Mutating a nanobody against an IrrE N-terminal-like domain

The target was an IrrE N-terminal-like domain-containing protein from Bacillaceae, possibly a single domain of a larger protein. Its site combined helices, short strands and loops, and presented acidic, basic and hydrophobic side chains close together. The binder was a 117-residue nanobody.

Target sequence: MLPNKVKVVGIEYKVIEKDVVEINGNLNYSGGCFHREAEIQVRKDASKDRKEQIFIHELVHAILNEAGYDNHEEEMVERFGIVLHQVLKDNDLQFINKHKHLSTP

Starting nanobody: QVQLVESGGGLVQAGGSLRLSCAASGITVRFAEMAWYRQDPGKQRALVARIDFDGNTEYDDSVKGRFTISRDNAKNTVHLQMNSLKPEDTAVYYCNAGRLYRIPDYWGQGTQVTVSS

Modelled complex:
């Protein structure tokens, strides 16, 4: 399942599943990233795997915003997010977290 | 604007093969969820085969082992290889494409497949 929040540098975004995602009056979106509200919205009716892909897409928007980019071309974000999701699924990247605390089973 | 144009349908004898093609423009098939649906008269379109964003495939039980969906990214086309055809495979076949961030999906005009005894 999707997390209920994600931290992007110094900003904590709420992650919300919604029946409808509206952007500037348009209802034809699967998700949205709302930087001023610190909110990521994902269509509730998407499949589990598609929700993950949508979440990564919106996370890319949040990352780009924190990296100082104000204009995000949607097709580029879509392609980047699809590949990024595959990279994250295909790899165990937990080494990045090894210096925190590790839970033993 | 997104356009999907099917080709390769026609009349074939039972046991024969057809290869359906879906030429896409305005959408890149590598980064789309692509599918073939069939429609029988008076019925809703039914999934035949799908290839998702990760390249994973899904097939209706009635076509498993006989049909294969594939993408040709260089030509921006999707194919349905239909082998060991049966009369019950007779239908109009539609190409479908879904983008991750947009709703609804896109549809082609359909191509008729007729399998005779």

Residues are numbered sequentially along each chain, without an antibody numbering scheme. All structures and binding outcomes here were computed, and none was measured.

In the starting model, the nanobody's T28, R30 and F31 in CDR1 met the target helix carrying R79, I82, V83 and Q86. Its F53 and D54 in CDR2 lay near target Q53, I82, Q86 and K89. CDR3, from R99 to I103, ran between the target's helices and its N28–S30 loop. Each mutant was built on the running best and compared with it.

The first mutant combined L100→V and Y101→R in CDR3 and gave a predicted gain. Valine kept leucine's backbone hydrogen bonds to target S30 and E78 and its contact with Q53 and I54, while its packing shifted from E78 to H57 and I82. Arginine lay against target Y29, H57 and E74, as tyrosine had, but added salt bridges to E58 and E74 and a hydrogen bond to the G31 backbone. A long, positive side chain plausibly suited this acidic patch, although neither mutation was tested alone. Both were carried forward.

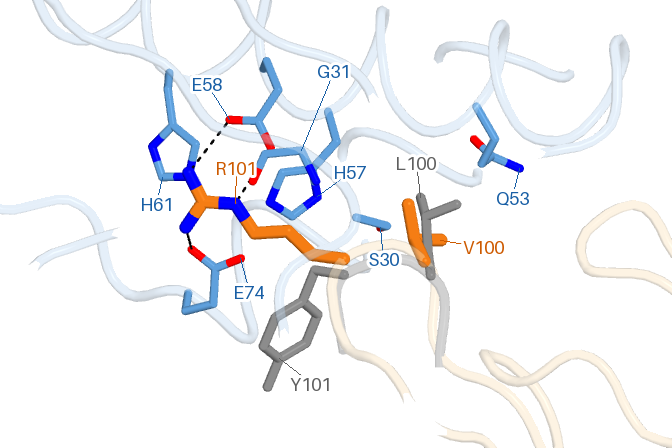
L100→V and Y101→R near target S30, H57, E58 and E74, with old side chains gray, new ones orange and target residues blue. The close-ups each come from a single predicted structure, whose polar contacts are dashed; only those that persist from model to model count as bonds in the text.

R30→G in CDR1 with D52→I in CDR2 ranked far lower. In the running best, the nanobody's R30 only grazed target I82 and V83, and D52 had no consistent partner. The mutant could not be placed reliably on the target, and those sparse contacts did not explain why. An effect on loop shape was one possibility.

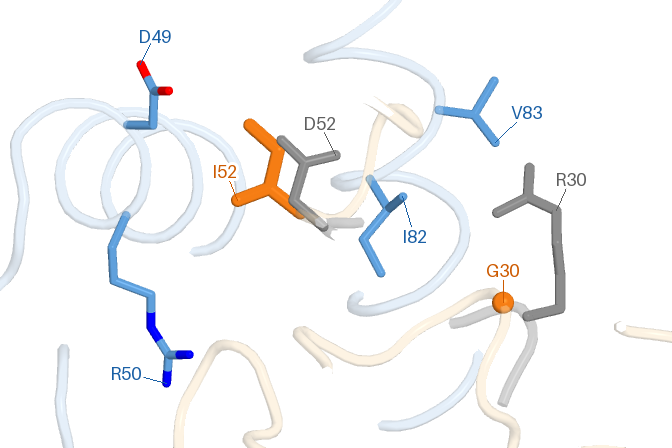
R30→G and D52→I, with target D49, R50, I82 and V83.

Pairing V100→L with R101→W in CDR3 produced a large predicted loss, and the model gave no dependable binding arrangement. Leucine had been accommodated in the starting design, which cast suspicion on tryptophan: it was bulky and could not form arginine's salt bridges to target E58 and E74. The two effects were not separated, however.

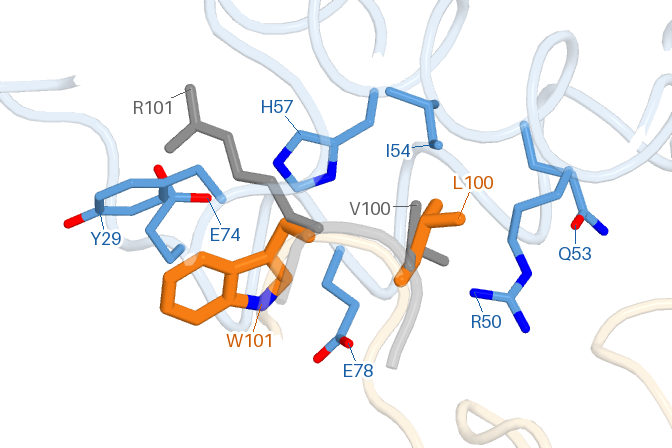
V100→L and R101→W, with target Y29, Q53, I54, H57 and E74.

With V100→Y and R102→T, also in CDR3, predicted binding was much weaker. Valine had nestled among target Q53, I54, H57 and I82, while R102 had touched Y29 and hydrogen-bonded to the N28 backbone. The mutant's position was too uncertain to read new contacts. Tyrosine may have crowded valine's space, and threonine may have been too short to replace arginine.

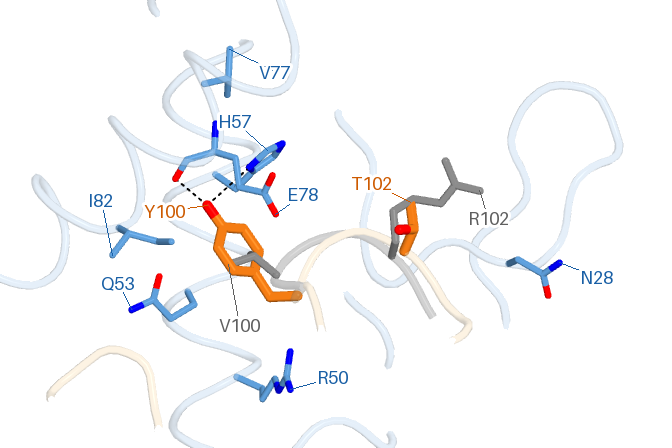
V100→Y and R102→T, with target N28, Q53, H57, E78 and I82.

F31→I in CDR1 together with R101→S in CDR3 was predicted to impair binding severely, leaving no trustworthy model of the complex. The phenylalanine had rested against target R79 and I82, and isoleucine offered a smaller surface. Serine had neither the length nor the charge to bridge to target E58 and E74. Either change could have contributed.

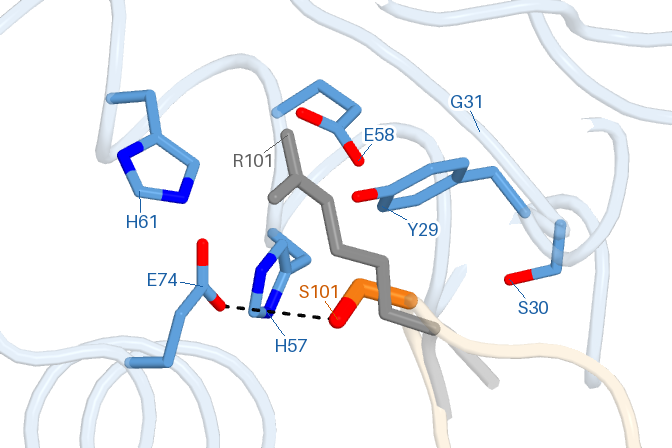
R101→S, with target Y29, H57, E58 and E74.

The CDR2 mutant with F53→Y and D54→Y ranked lower. Y53 kept contact with target Q53 and I82 and replaced packing against R50 with a hydrogen bond. Y54 retained aspartate's hydrogen bond to target H85 and contact with Q86, and also leaned on H85. These local contacts did not account for the loss, though elsewhere the nanobody's R99 gave up a salt bridge to target E78.

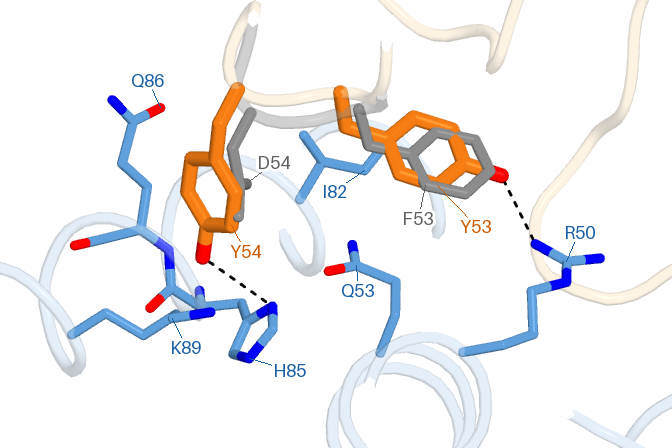
F53→Y and D54→Y, with target R50, Q53, I82, H85 and Q86.

At the same positions, F53→D and D54→N brought a large predicted loss, with no reliable placement. The nanobody's F53 had covered parts of target R50, Q53 and I82. Putting a small, charged group beside the hydrophobic I82 was a likely cost, but the milder change to asparagine could not be ruled out.

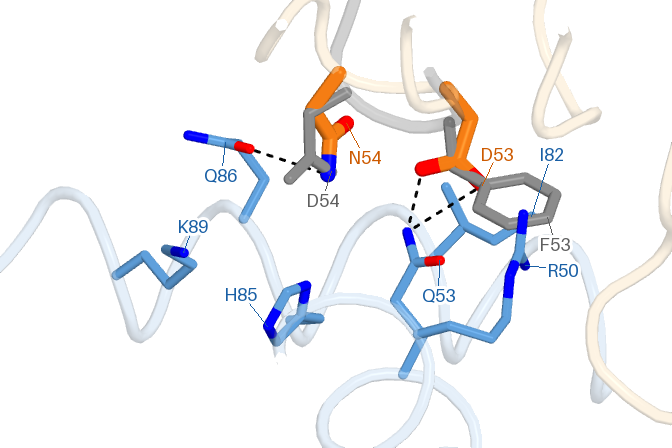
F53→D and D54→N, with target R50, Q53, I82, H85 and Q86.

D54→L alone was predicted to improve binding. Aspartate had hydrogen-bonded to target H85 and touched Q86. Leucine gave up that bond and settled against H85, Q86 and K89. Polar residues also have nonpolar surfaces, such as the carbon chain of lysine, and covering these may have been worth more than a hydrogen bond that competed with water. L54 joined the running best.

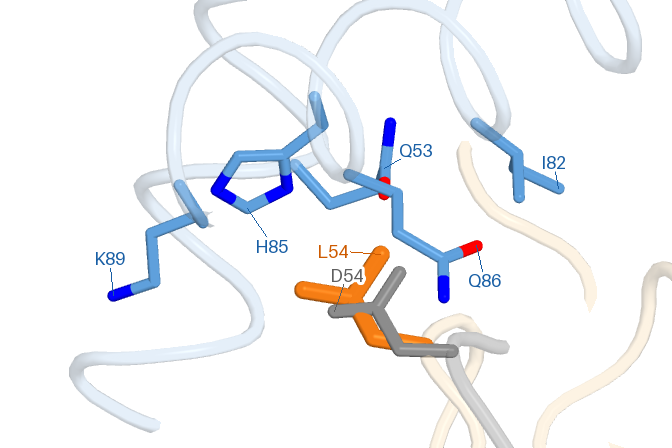
D54→L, with target H85, Q86 and K89.

Predicted binding fell sharply with T28→I in CDR1 and V100→T in CDR3, and the complex could not be modelled with confidence. Isoleucine lacked the hydroxyl with which T28 could hydrogen-bond to target R79. Threonine matched valine's shape but would bring a polar group near target I54 and I82. Both were plausible penalties.

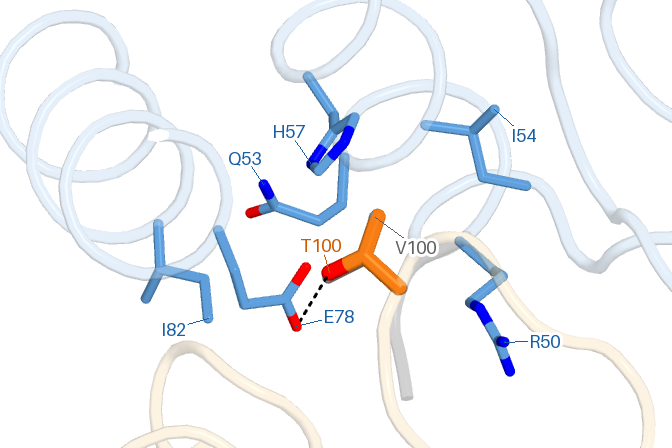
V100→T, with target Q53, I54, H57, E78 and I82.

R30→P in CDR1 with R102→Q in CDR3 gave a predicted loss. Proline made no lasting target contact, where arginine had made only faint ones. Glutamine lost R102's hydrogen bond to the target's N28 backbone and its contact with Y29, and merely brushed N28, S30 and R50. This looser hold may have mattered, as may proline's restriction of the CDR1 backbone.

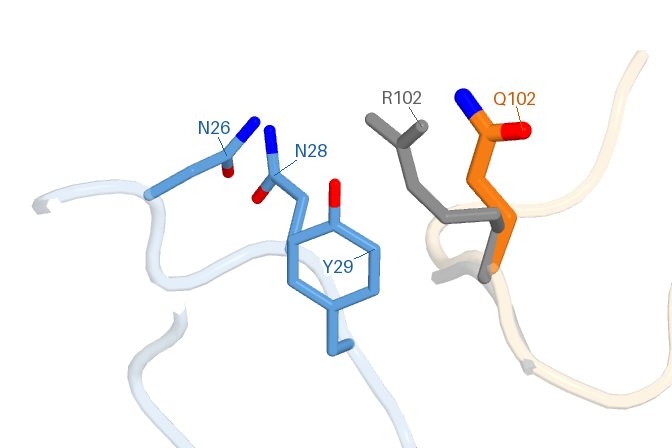
R102→Q, with target N26, N28 and Y29.

For I103→W and P104→E in CDR3, predicted binding was stronger. Isoleucine had touched target N28 and Y29 and shared a backbone hydrogen bond with N28. Tryptophan kept these and spread across S30, R43, D45 and A46. Where proline had scarcely reached target N28, E104 contacted it and hydrogen-bonded through its backbone. The nanobody's V100 and R102 also gained backbone hydrogen bonds to target R50, although its E33 lost a salt bridge to that residue. A broader ring and a less constrained backbone could both have helped, and the pair was carried forward.

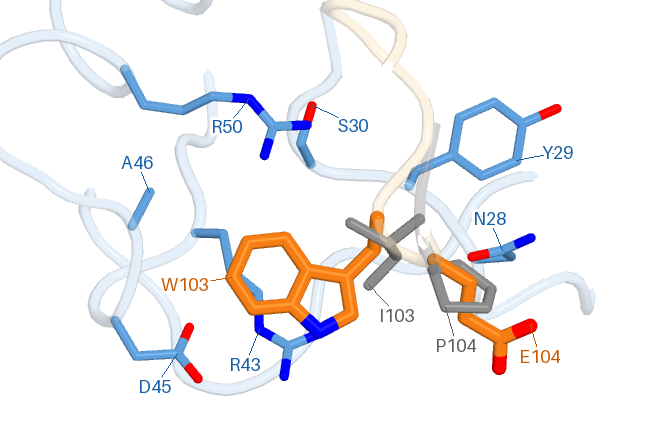
I103→W and P104→E, with target N28, Y29, S30, R43, D45 and A46.

The single CDR3 mutation V100→D ranked far lower and yielded no credible placement. Aspartate would put a negative charge among target Q53, I54, H57 and I82, near the acidic E78. Partly burying that charge probably cost more than the site could repay.

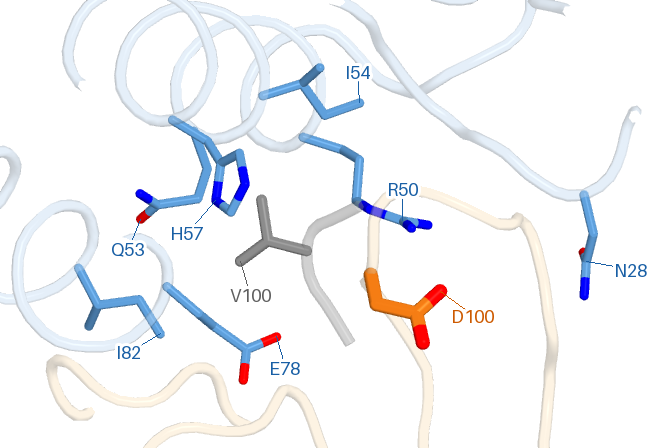
V100→D laid onto the earlier design's pose, with target Q53, I54, H57, E78 and I82.

R101→N with E104→L, both in CDR3, was predicted to impair binding greatly. Asparagine kept a backbone hydrogen bond to target S30 and contact with H57, and hydrogen-bonded to E74, but the salt bridges to E58 and E74 and the contact with Y29 disappeared. Leucine still touched target N28 without E104's backbone hydrogen bond. The lost charge pairing fitted the earlier results at position 101, although L104 may have shared responsibility.

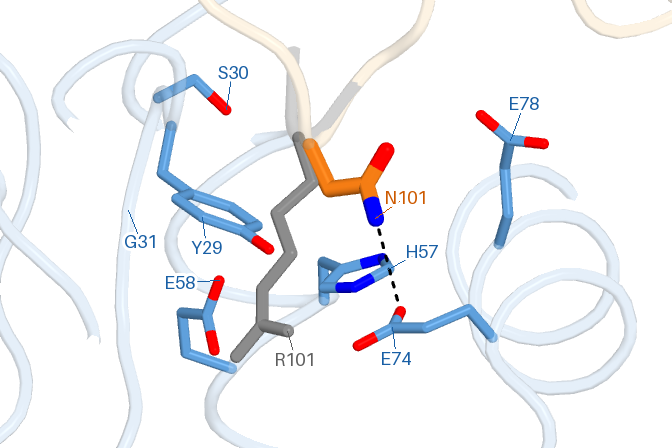
R101→N, with target Y29, S30, H57, E58 and E74.

T28→E in CDR1 led to a large predicted loss. Glutamate turned threonine's hydrogen bond with target R79 into a salt bridge, but also came close to the negative E75. Farther off, the nanobody's L54 lost contact with target H85 and K89. Repulsion and a shifted fit may have outweighed the new bridge, a reminder to inspect a charged partner's neighbors.

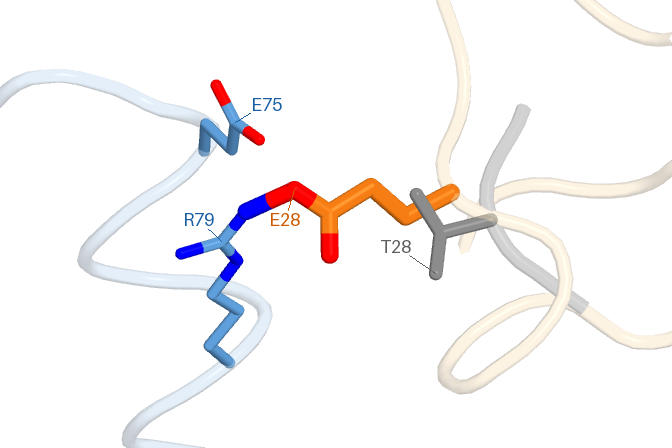
T28→E, with target E75 and R79.

The conservative CDR3 mutation V100→I ranked far lower. Isoleucine touched the same target residues as valine, Q53, I54, H57 and I82, and kept the backbone hydrogen bonds to S30 and R50, but lost the one to E78. So small a change did not fully explain so large a drop. Since leucine had been accommodated here in the starting design, shape may have mattered as much as size.

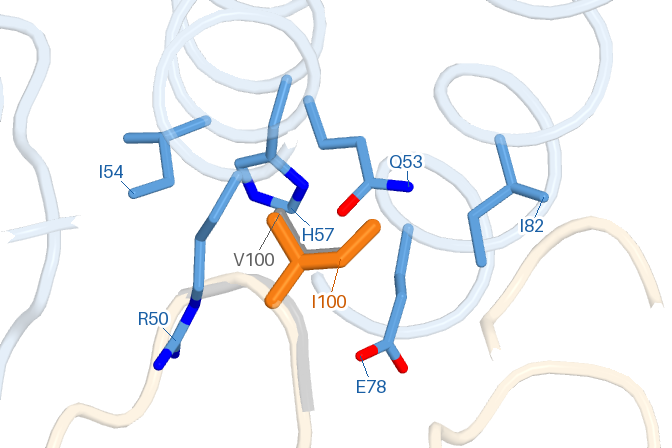
V100→I, with target R50, Q53, I54, H57, E78 and I82.

With F53→L in CDR2, predicted binding was weaker. Leucine still reached target I82 but no longer Q53, and the nanobody's neighboring L54 lost contact with target H85 and K89. The flat phenylalanine ring seemed better able to span this surface and support the loop.

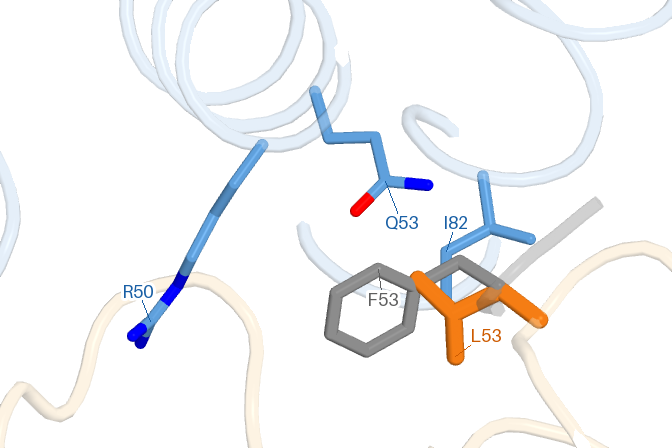
F53→L, with target R50, Q53 and I82.

The best design overall carried D54→L, L100→V, Y101→R, I103→W and P104→E. It ranked far higher than the starting nanobody, though its predicted interface was only moderately confident.

Final nanobody: QVQLVESGGGLVQAGGSLRLSCAASGITVRFAEMAWYRQDPGKQRALVARIDFLGNTEYDDSVKGRFTISRDNAKNTVHLQMNSLKPEDTAVYYCNAGRVRRWEDYWGQGTQVTVSS

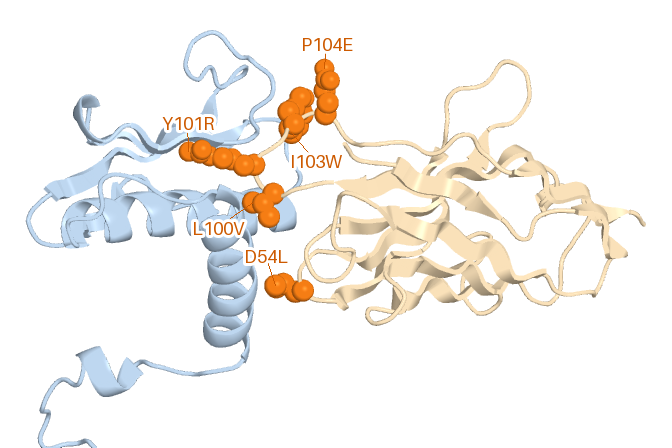
The whole final complex, with the target pale blue, the nanobody pale orange and side chains that differ from the start shown as orange spheres.

Taken together, the predictions favored a CDR3 held by backbone hydrogen bonds to target N28, S30, R50 and E78. Within it they favored compact, hydrophobic valine at 100 near target I54 and I82, long, positive arginine at 101 for E58 and E74, and broad tryptophan at 103 across the N28–S30 loop and R43–A46, followed by glutamate at 104. Support for 101, 103 and 104 came only from paired mutations. Outside CDR3, they favored phenylalanine at 53 against target Q53 and I82, leucine at 54 along H85, Q86 and K89, and small, neutral threonine at 28 beside R79. The nanobody's F31, R99 and R102 also contributed contacts, though none was tested alone.

The predictions disfavored negative charge at nanobody positions 28 and 100, even the modest step from valine to isoleucine at 100, and loss of the ring at 53. Mutants that gave up R101 all ranked far lower, and changes at the sparsely contacting positions 30 and 52 could not be assumed harmless.